# Fitting an antibody to the surface of Q58102

The surface this antibody covers on its target, UniProt Q58102, combines helices, strands and loops. The helices offer a patch of aromatic, aliphatic and basic side chains. The strands present two adjacent glutamates and nearby lysines, while the loops supply rings to lean against and backbone to hydrogen-bond with.

Target sequence: LMDVHVLFSGGKDSSLSAVILKKLGYNPHLITINFGVIPSYKLAEETAKILGFKHKVITLDRKIVEKAADMIIEHKYPGPAIQYVHKTVLEILADEYSILADGTRRDDRVPKLSYSEIQSLEMRKNIQYITPLMGFGYKTLRHLASEFFILEEIKSGTKLSSDYEAEIRHILKERGESPEKYFPEHKQTRVVGLKKEI

Starting antibody Fv: VH: EVQLVESGGGLVKPGGSLRLSCAASGFTFSDYYMSWVRQTPEKRLEWVAYISTSGSTIYFPDSVQGRFTISRDNAKNSLYLQMNSLRAEDTAVYYCAREPWLEDEYFDYWGQGTTVTVSS VL: DIVMTQTPLSLSVTPGQPASISCKSSQSLLHYEGKTYLNWYLQKPGQSPQLLIYEVSNRFSGVPDRFSGSGSGTDFTLKISRVEAEDVGVYYCMQSIQWPYTFGGGTKVEIK

Predicted structure:
Amino acid sequence: LMDVHVLFSGGKDSSLSAVILKKLGYNPHLITINFGVIPSYKLAEETAKILGFKHKVITLDRKIVEKAADMIIEHKYPGPAIQYVHKTVLEILADEYSILADGTRRDDRVPKLSYSEIQSLEMRKNIQYITPLMGFGYKTLRHLASEFFILEEIKSGTKLSSDYEAEIRHILKERGESPEKYFPEHKQTRVVGLKKEI
Amino acid sequence: EVQLVESGGGLVKPGGSLRLSCAASGFTFSDYYMSWVRQTPEKRLEWVAYISTSGSTIYFPDSVQGRFTISRDNAKNSLYLQMNSLRAEDTAVYYCAREPWLEDEYFDYWGQGTTVTVSS
Amino acid sequence: DIVMTQTPLSLSVTPGQPASISCKSSQSLLHYEGKTYLNWYLQKPGQSPQLLIYEVSNRFSGVPDRFSGSGSGTDFTLKISRVEAEDVGVYYCMQSIQWPYTFGGGTKVEIK
Repeated sequence: LMDVHVLFSGGKDSSLSAVILKKLGYNPHLITINFGVIPSYKLAEETAKILGFKHKVITLDRKIVEKAADMIIEHKYPGPAIQYVHKTVLEILADEYSILADGTRRDDRVPKLSYSEIQSLEMRKNIQYITPLMGFGYKTLRHLASEFFILEEIKSGTKLSSDYEAEIRHILKERGESPEKYFPEHKQTRVVGLKKEI
Repeated sequence: EVQLVESGGGLVKPGGSLRLSCAASGFTFSDYYMSWVRQTPEKRLEWVAYISTSGSTIYFPDSVQGRFTISRDNAKNSLYLQMNSLRAEDTAVYYCAREPWLEDEYFDYWGQGTTVTVSS
Repeated sequence: DIVMTQTPLSLSVTPGQPASISCKSSQSLLHYEGKTYLNWYLQKPGQSPQLLIYEVSNRFSGVPDRFSGSGSGTDFTLKISRVEAEDVGVYYCMQSIQWPYTFGGGTKVEIK
């Protein structure tokens, strides 16, 4: 079995990526990134236990999300900042792990590496970067997620969300900004159970 | 064929209560997110309640928060809206509406509506 | 709350002619992941609302291709390329990017 390290938020997309990689014969190791701002990884730890995959929290330099907050305040839009954080995380992890994956979808805009960015990362770091959901359209992803998972909603910006957004929202609040100006109060998902064996 | 049938509307005095029901058929009710949407006499549409598939997540706008309660019984394919402390501005036709899936944040089917009139 | 403003309030259209309805939001409906949360509904006389267009430009099942949606950010348009008698009713836009979901005030379309 080849080991693959999957960027993992505990949401349906990163969970489905891990499941697909397992079905393809990989051995998934789930990685949740934290920046030391708040303990945003707790729900991802719970979901990793539910999925039955090994899981690790890696704490990276808080300055990464401080810069993301600077970018949001300057540009008044979070997309470039989220892209910056994701790319930076991938660059750092590529120094440690030879096969990386995440939950990027075909129809995603951000975070998403372009074809040339993927080639650059893979060649410079001598790694494989796998995006298992890129070959599937929305209907297929909805079907697969519904077949495997019991899903629940959480509100955006809760402390327990394990995506990059939660810690960035916190920094914005510390700086006297209203995070809701940049990150709409929108529902997010987490996987709380399995309908089907993996 | 998807069907959503509301019932329980009527005339009620301010401060009163009503309980609306929505009977679902033609689809697996427990797989769908449900909302109540009302239409005022001025034909304005207002979303008033949301409930997740399991019933674990519930949202209301400020205008009805604390006065309305939403629930579902997946075994009976039924959605409910308990309306308390009714006000004249709650006068509307009340629709149940479904969302296809978590990421499909739109109402693909609506019921026929039930009329609530709050008047002295 | 996001305010949704529709114009015009009403349209009177000769059968077979095009119609265009504008919807503007008080803030962007584009989520940074790339989805835009703007939907269109039609309420025909005596009926409940029905979905026409979801996520700006996707026609719901059974909706004729004479209906098209477009726009981005805060400005959106619903077009009917050739209005038919069955298209009479009130058209509503709705945003679902954030709670609470909010609707436009409606545009009544009538046949001349």

Nothing here is measured experimentally; the structures and binding effects are all computational predictions. Binder residues carry HC (heavy chain) or LC (light chain), and unprefixed residues belong to the target. Numbering is sequential along each chain. Each trial modifies the parent, the best design so far.

## Trial 1: HC L102Y/D104P

Tighter or looser binding after HC L102Y/D104P? Far looser, by prediction, so the parent stays.

In the parent's CDR-H3 loop, HC Leu102 rests against Leu151 and Thr189, and its backbone hydrogen-bonds to Lys187. HC Asp104 hydrogen-bonds to Tyr138 and forms a salt bridge with Arg142. The variant cannot be placed reliably, but proline removes a charge and may distort the loop.

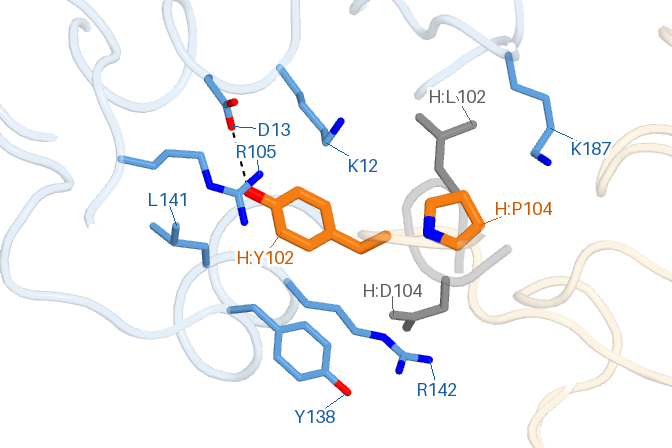
HC L102Y/D104P, with old side chains gray, new ones orange, and target residues including Tyr138, Arg142 and Lys187 blue. Each close-up shows one of several predicted models, with close polar atoms joined by dashes; the description keeps to bonds found in a majority of the models.

## Trial 2: HC D104M / LC Y101E

Is binding preserved, improved or reduced following HC D104M / LC Y101E? Greatly reduced in the model, and both are dropped.

Methionine cannot reproduce the salt bridge of HC Asp104, and glutamate replaces a CDR-L3 ring that grazes Lys187. Either could matter, but there is no dependable structure to consult.

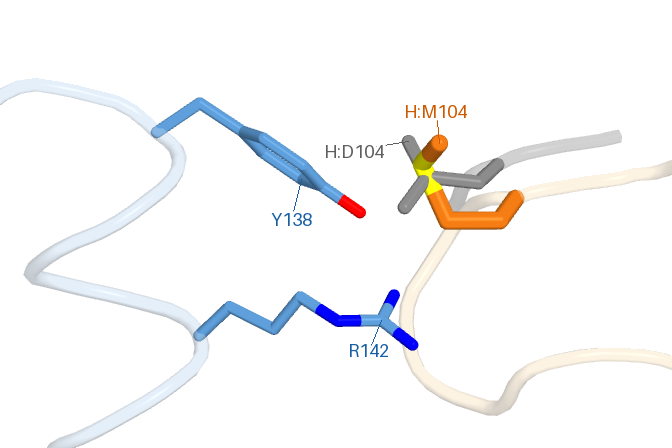
HC D104M beside target Tyr138 and Arg142.

## Trial 3: HC L102Y/E103D / LC W99L

Would HC L102Y/E103D / LC W99L bind less well than the parent? Yes, far less well by prediction, so it is discarded.

HC Tyr102 leaves the leucine's strand contacts for the helical patch around Tyr138 and hydrogen-bonds to Asp13. The shorter HC Asp103 retains salt bridges to Lys12 and Arg105, while LC W99L trades a backbone hydrogen bond with Glu185 for contact with Lys187. HC Pro100 and HC Trp101 also lose contacts, suggesting a disturbed CDR-H3.

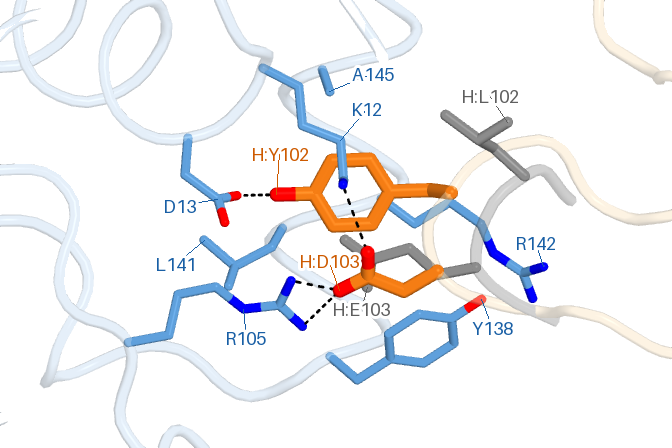
HC L102Y/E103D with target Lys12, Asp13, Arg105 and Tyr138.

## Trial 4: HC L102Y/Y106A

Does HC L102Y/Y106A reduce binding? Yes, predicted binding falls sharply, and the parent stands.

HC Tyr106 has no lasting target contact, though its ring might support the loop. No reliable arrangement emerges to explain the loss. HC L102Y is common to three large setbacks, making it a suspect, although it never appears alone.

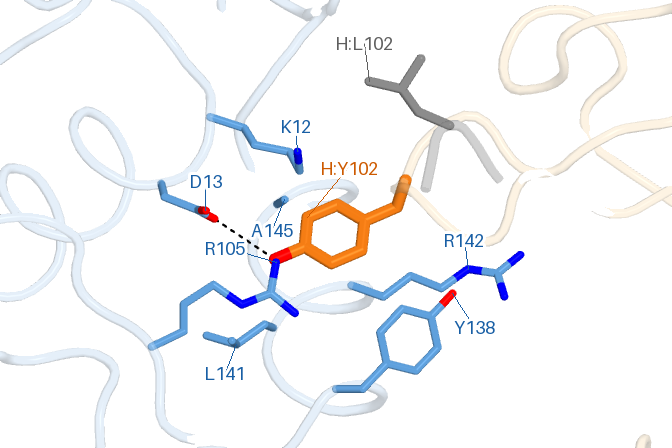
HC L102Y near target Lys12, Tyr138 and Arg142.

## Trial 5: LC Q27K/W99L

What is your verdict on LC Q27K/W99L: a help, a hindrance or neither? A predicted hindrance, so the pair is set aside.

LC Lys27, in CDR-L1, gains a hydrogen bond to the Glu180 backbone. LC W99L again exchanges Glu185 for Lys187, and HC Tyr50 loses its hydrogen bond to that lysine. These losses may outweigh the new contacts.

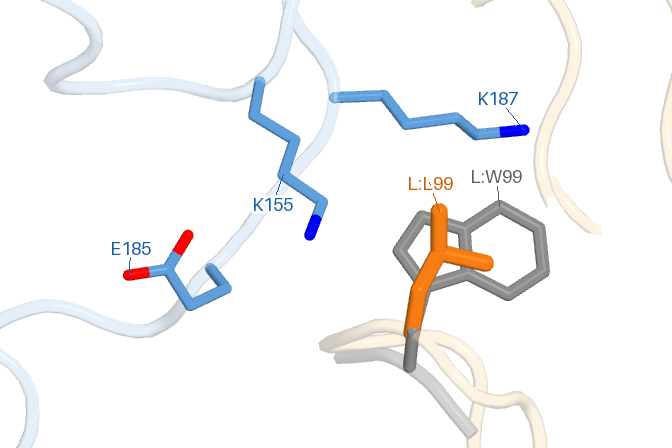
LC W99L with target Lys155, Glu185 and Lys187.

## Trial 6: HC S54R / LC K35R

Tighter or looser after HC S54R / LC K35R? Tighter in the model, and this becomes the parent.

In CDR-H2, HC Ser54 only brushes Glu152, whereas the longer, positive arginine forms a salt bridge with it and lies against Ile150. LC Arg35 newly skims Tyr138, and LC His31 settles against His186. The salt bridge is a plausible cause, though neither replacement is tested separately.

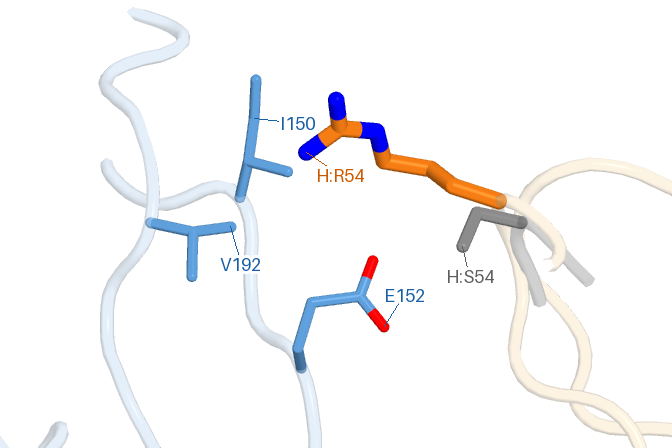
HC S54R beside target Ile150 and Glu152.

## Trial 7: HC L102F / LC Q27K

Is binding preserved, improved or reduced with HC L102F / LC Q27K? Preserved, by prediction, and the parent is unchanged.

In this parent HC Leu102 touches Glu153 and Thr189; phenylalanine reaches Lys12, Leu151 and Thr189, with a backbone hydrogen bond to Lys187. LC Lys27 again finds Glu180. However, HC Arg54 loses its salt bridge, perhaps cancelling the gains.

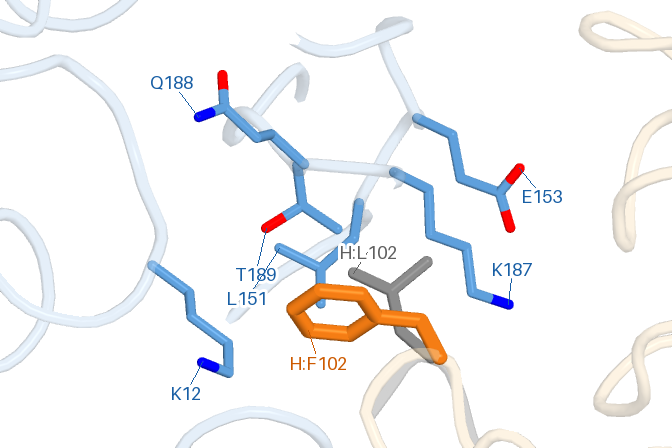
HC L102F among target Lys12, Leu151, Lys187 and Thr189.

## Trial 8: HC L102F/D104E

Would HC L102F/D104E bind less well than the parent? Yes, slightly less well in the model, so it is not kept.

Here the phenylalanine moves onto the helical patch, meeting Tyr138, Leu141 and Arg142. HC Glu104 holds Tyr138 but lacks the aspartate's salt bridge to Arg142. The bridge from HC Arg54 to Glu152 also disappears, which may contribute.

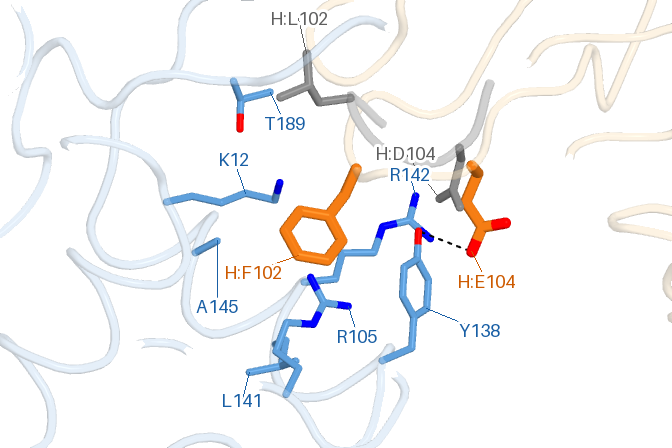
HC L102F/D104E with target Tyr138, Leu141 and Arg142.

## Trial 9: HC L102F

Does HC L102F alone reduce binding? Yes, predicted binding slips slightly, and the parent remains.

The ring keeps the leucine's partners and adds Lys187 and Gln188. Meanwhile, CDR-H2 gains some contacts but loses hydrogen bonds to Glu152 and Glu153. Extra bulk in one loop may thus cost this parent some fit in another.

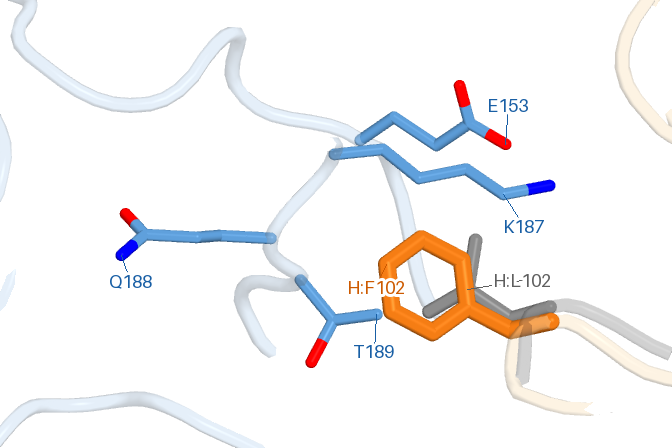
HC L102F against target Glu153, Lys187, Gln188 and Thr189.

## Trial 10: HC S52N/L102F / LC W99L

A help, a hindrance or neither: how would you judge HC S52N/L102F / LC W99L? A slight predicted help, and all three carry forward.

HC Asn52 hydrogen-bonds to Glu153, where the shorter serine has no stable contact. HC Phe102 meets Lys12, Leu151 and Thr189. LC W99L gives up Lys155 and Glu185 for Lys187, which also gains a salt bridge from HC Glu105. Since the other two replacements appear in earlier setbacks, asparagine is a tempting explanation, but the combination may be what counts.

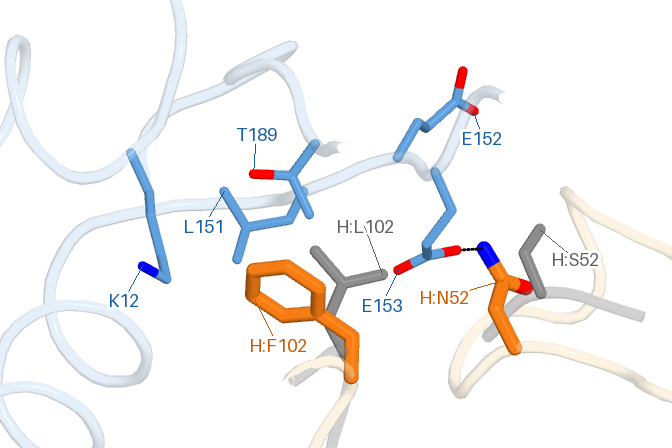
HC S52N/L102F with target Lys12, Leu151 and Glu153.

## Trial 11: HC Y50W

Tighter or looser after HC Y50W? Neither, really, in the model, so the parent stays.

The broader CDR-H2 ring keeps the tyrosine's contact with Lys187 and extends to Glu153. HC Glu99 gains a salt bridge to Lys187, but HC Tyr59, HC Trp101 and HC Phe102 lose some packing. The changes seem to balance.

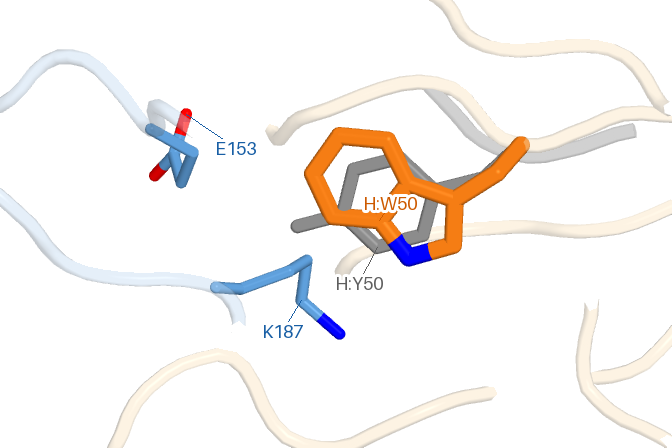
HC Y50W beside target Glu153 and Lys187.

## Trial 12: HC Y50W/D104E

Is binding preserved, improved or reduced following HC Y50W/D104E? Improved, by prediction, giving a new parent.

HC Trp50 again spans Glu153 and Lys187. HC Glu104 keeps Tyr138 and forfeits the Arg142 salt bridge, while the HC Phe102 backbone gains a hydrogen bond to Tyr138. Tryptophan alone is neutral, so glutamate appears to make the difference, perhaps by letting the loop resettle. It brings no evident benefit in trial 8, so its setting probably matters.

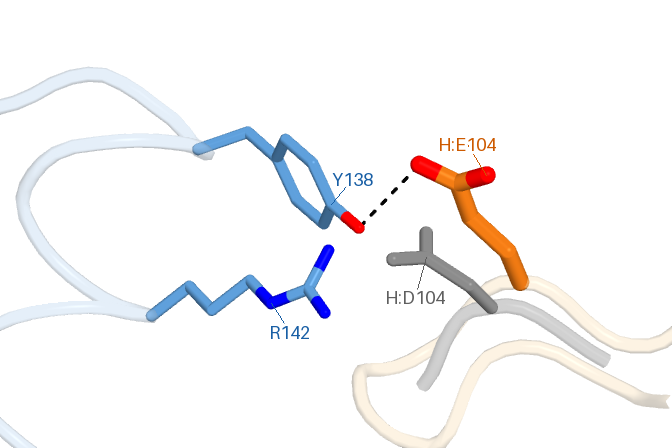
HC D104E with target Tyr138 and Arg142.

## Trial 13: HC S35N / LC E33Q/E55K

Would HC S35N / LC E33Q/E55K bind less well than the parent? No, about as well by prediction, and none is adopted.

LC Gln33 retains the glutamate's backbone hydrogen bond with Arg109, which needs no side-chain charge, and adds contact with Asp108. LC Arg35 pairs with Asp108 but approaches the positive Arg105, possibly offsetting that attraction. The other replaced positions have no persistent target contact before or after.

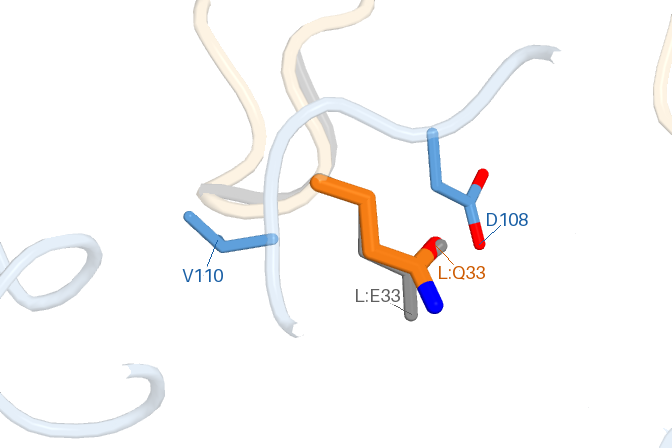
LC E33Q near target Asp108 and Val110.

## Trial 14: LC Q98E

Does LC Q98E reduce binding? No, predicted binding holds, and the parent is retained.

At this CDR-L3 position, both side chains lie against Glu185, and the hydrogen bond to its backbone survives. Their similar shape seems to matter more than charge, although HC Phe102 loses its backbone bond to Tyr138.

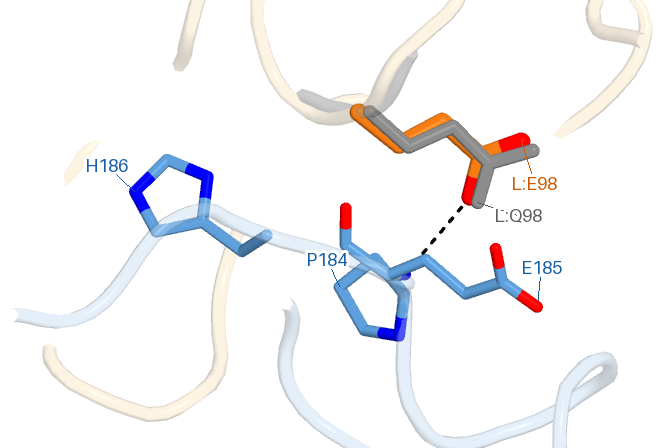
LC Q98E with target Pro184, Glu185 and His186.

## HC Y50W/S52N/S54R/L102F/D104E / LC K35R/W99L

The best design comes from trial 12 and is predicted to bind far better than the start, with a confidently modelled interface.

Final sequence: VH: EVQLVESGGGLVKPGGSLRLSCAASGFTFSDYYMSWVRQTPEKRLEWVAWINTRGSTIYFPDSVQGRFTISRDNAKNSLYLQMNSLRAEDTAVYYCAREPWFEEEYFDYWGQGTTVTVSS VL: DIVMTQTPLSLSVTPGQPASISCKSSQSLLHYEGRTYLNWYLQKPGQSPQLLIYEVSNRFSGVPDRFSGSGSGTDFTLKISRVEAEDVGVYYCMQSIQLPYTFGGGTKVEIK

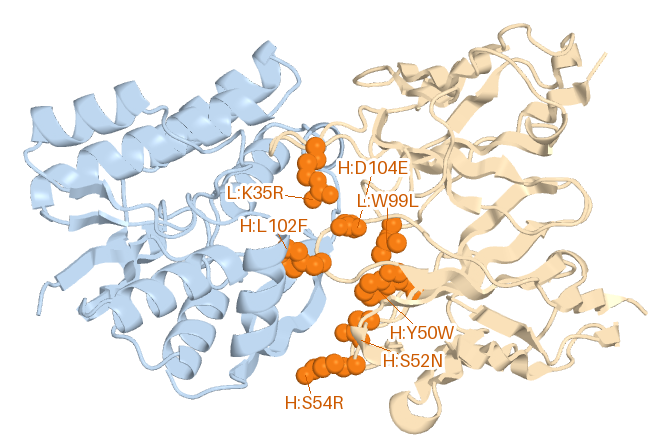
The final complex, with the target pale blue, the binder pale orange and the replaced side chains as orange spheres.

So what does this target want? Along the strand, the predictions favor a positive HC Arg54 opposite Glu152, a hydrogen-bonding HC Asn52 at Glu153, and an aromatic ring at HC 50. Around Lys187 they place the acids HC Glu99 and HC Glu105, with nonpolar packing from LC Leu99.

On the helical patch, the favored design sets HC Trp101 and HC Phe102 against Arg142, pairs HC Glu103 with Lys12 and nearby Arg105, and hydrogen-bonds HC Glu104 to Tyr138. The rings of LC Tyr32 and LC Tyr37 cover Tyr77 and His186 respectively, though neither is varied.

The predictions caution against tyrosine at HC 102 and against proline or methionine at HC 104, each tried only alongside other replacements. They also favor judging replacements in combination: HC L102F is a slight setback alone, yet belongs to the best design.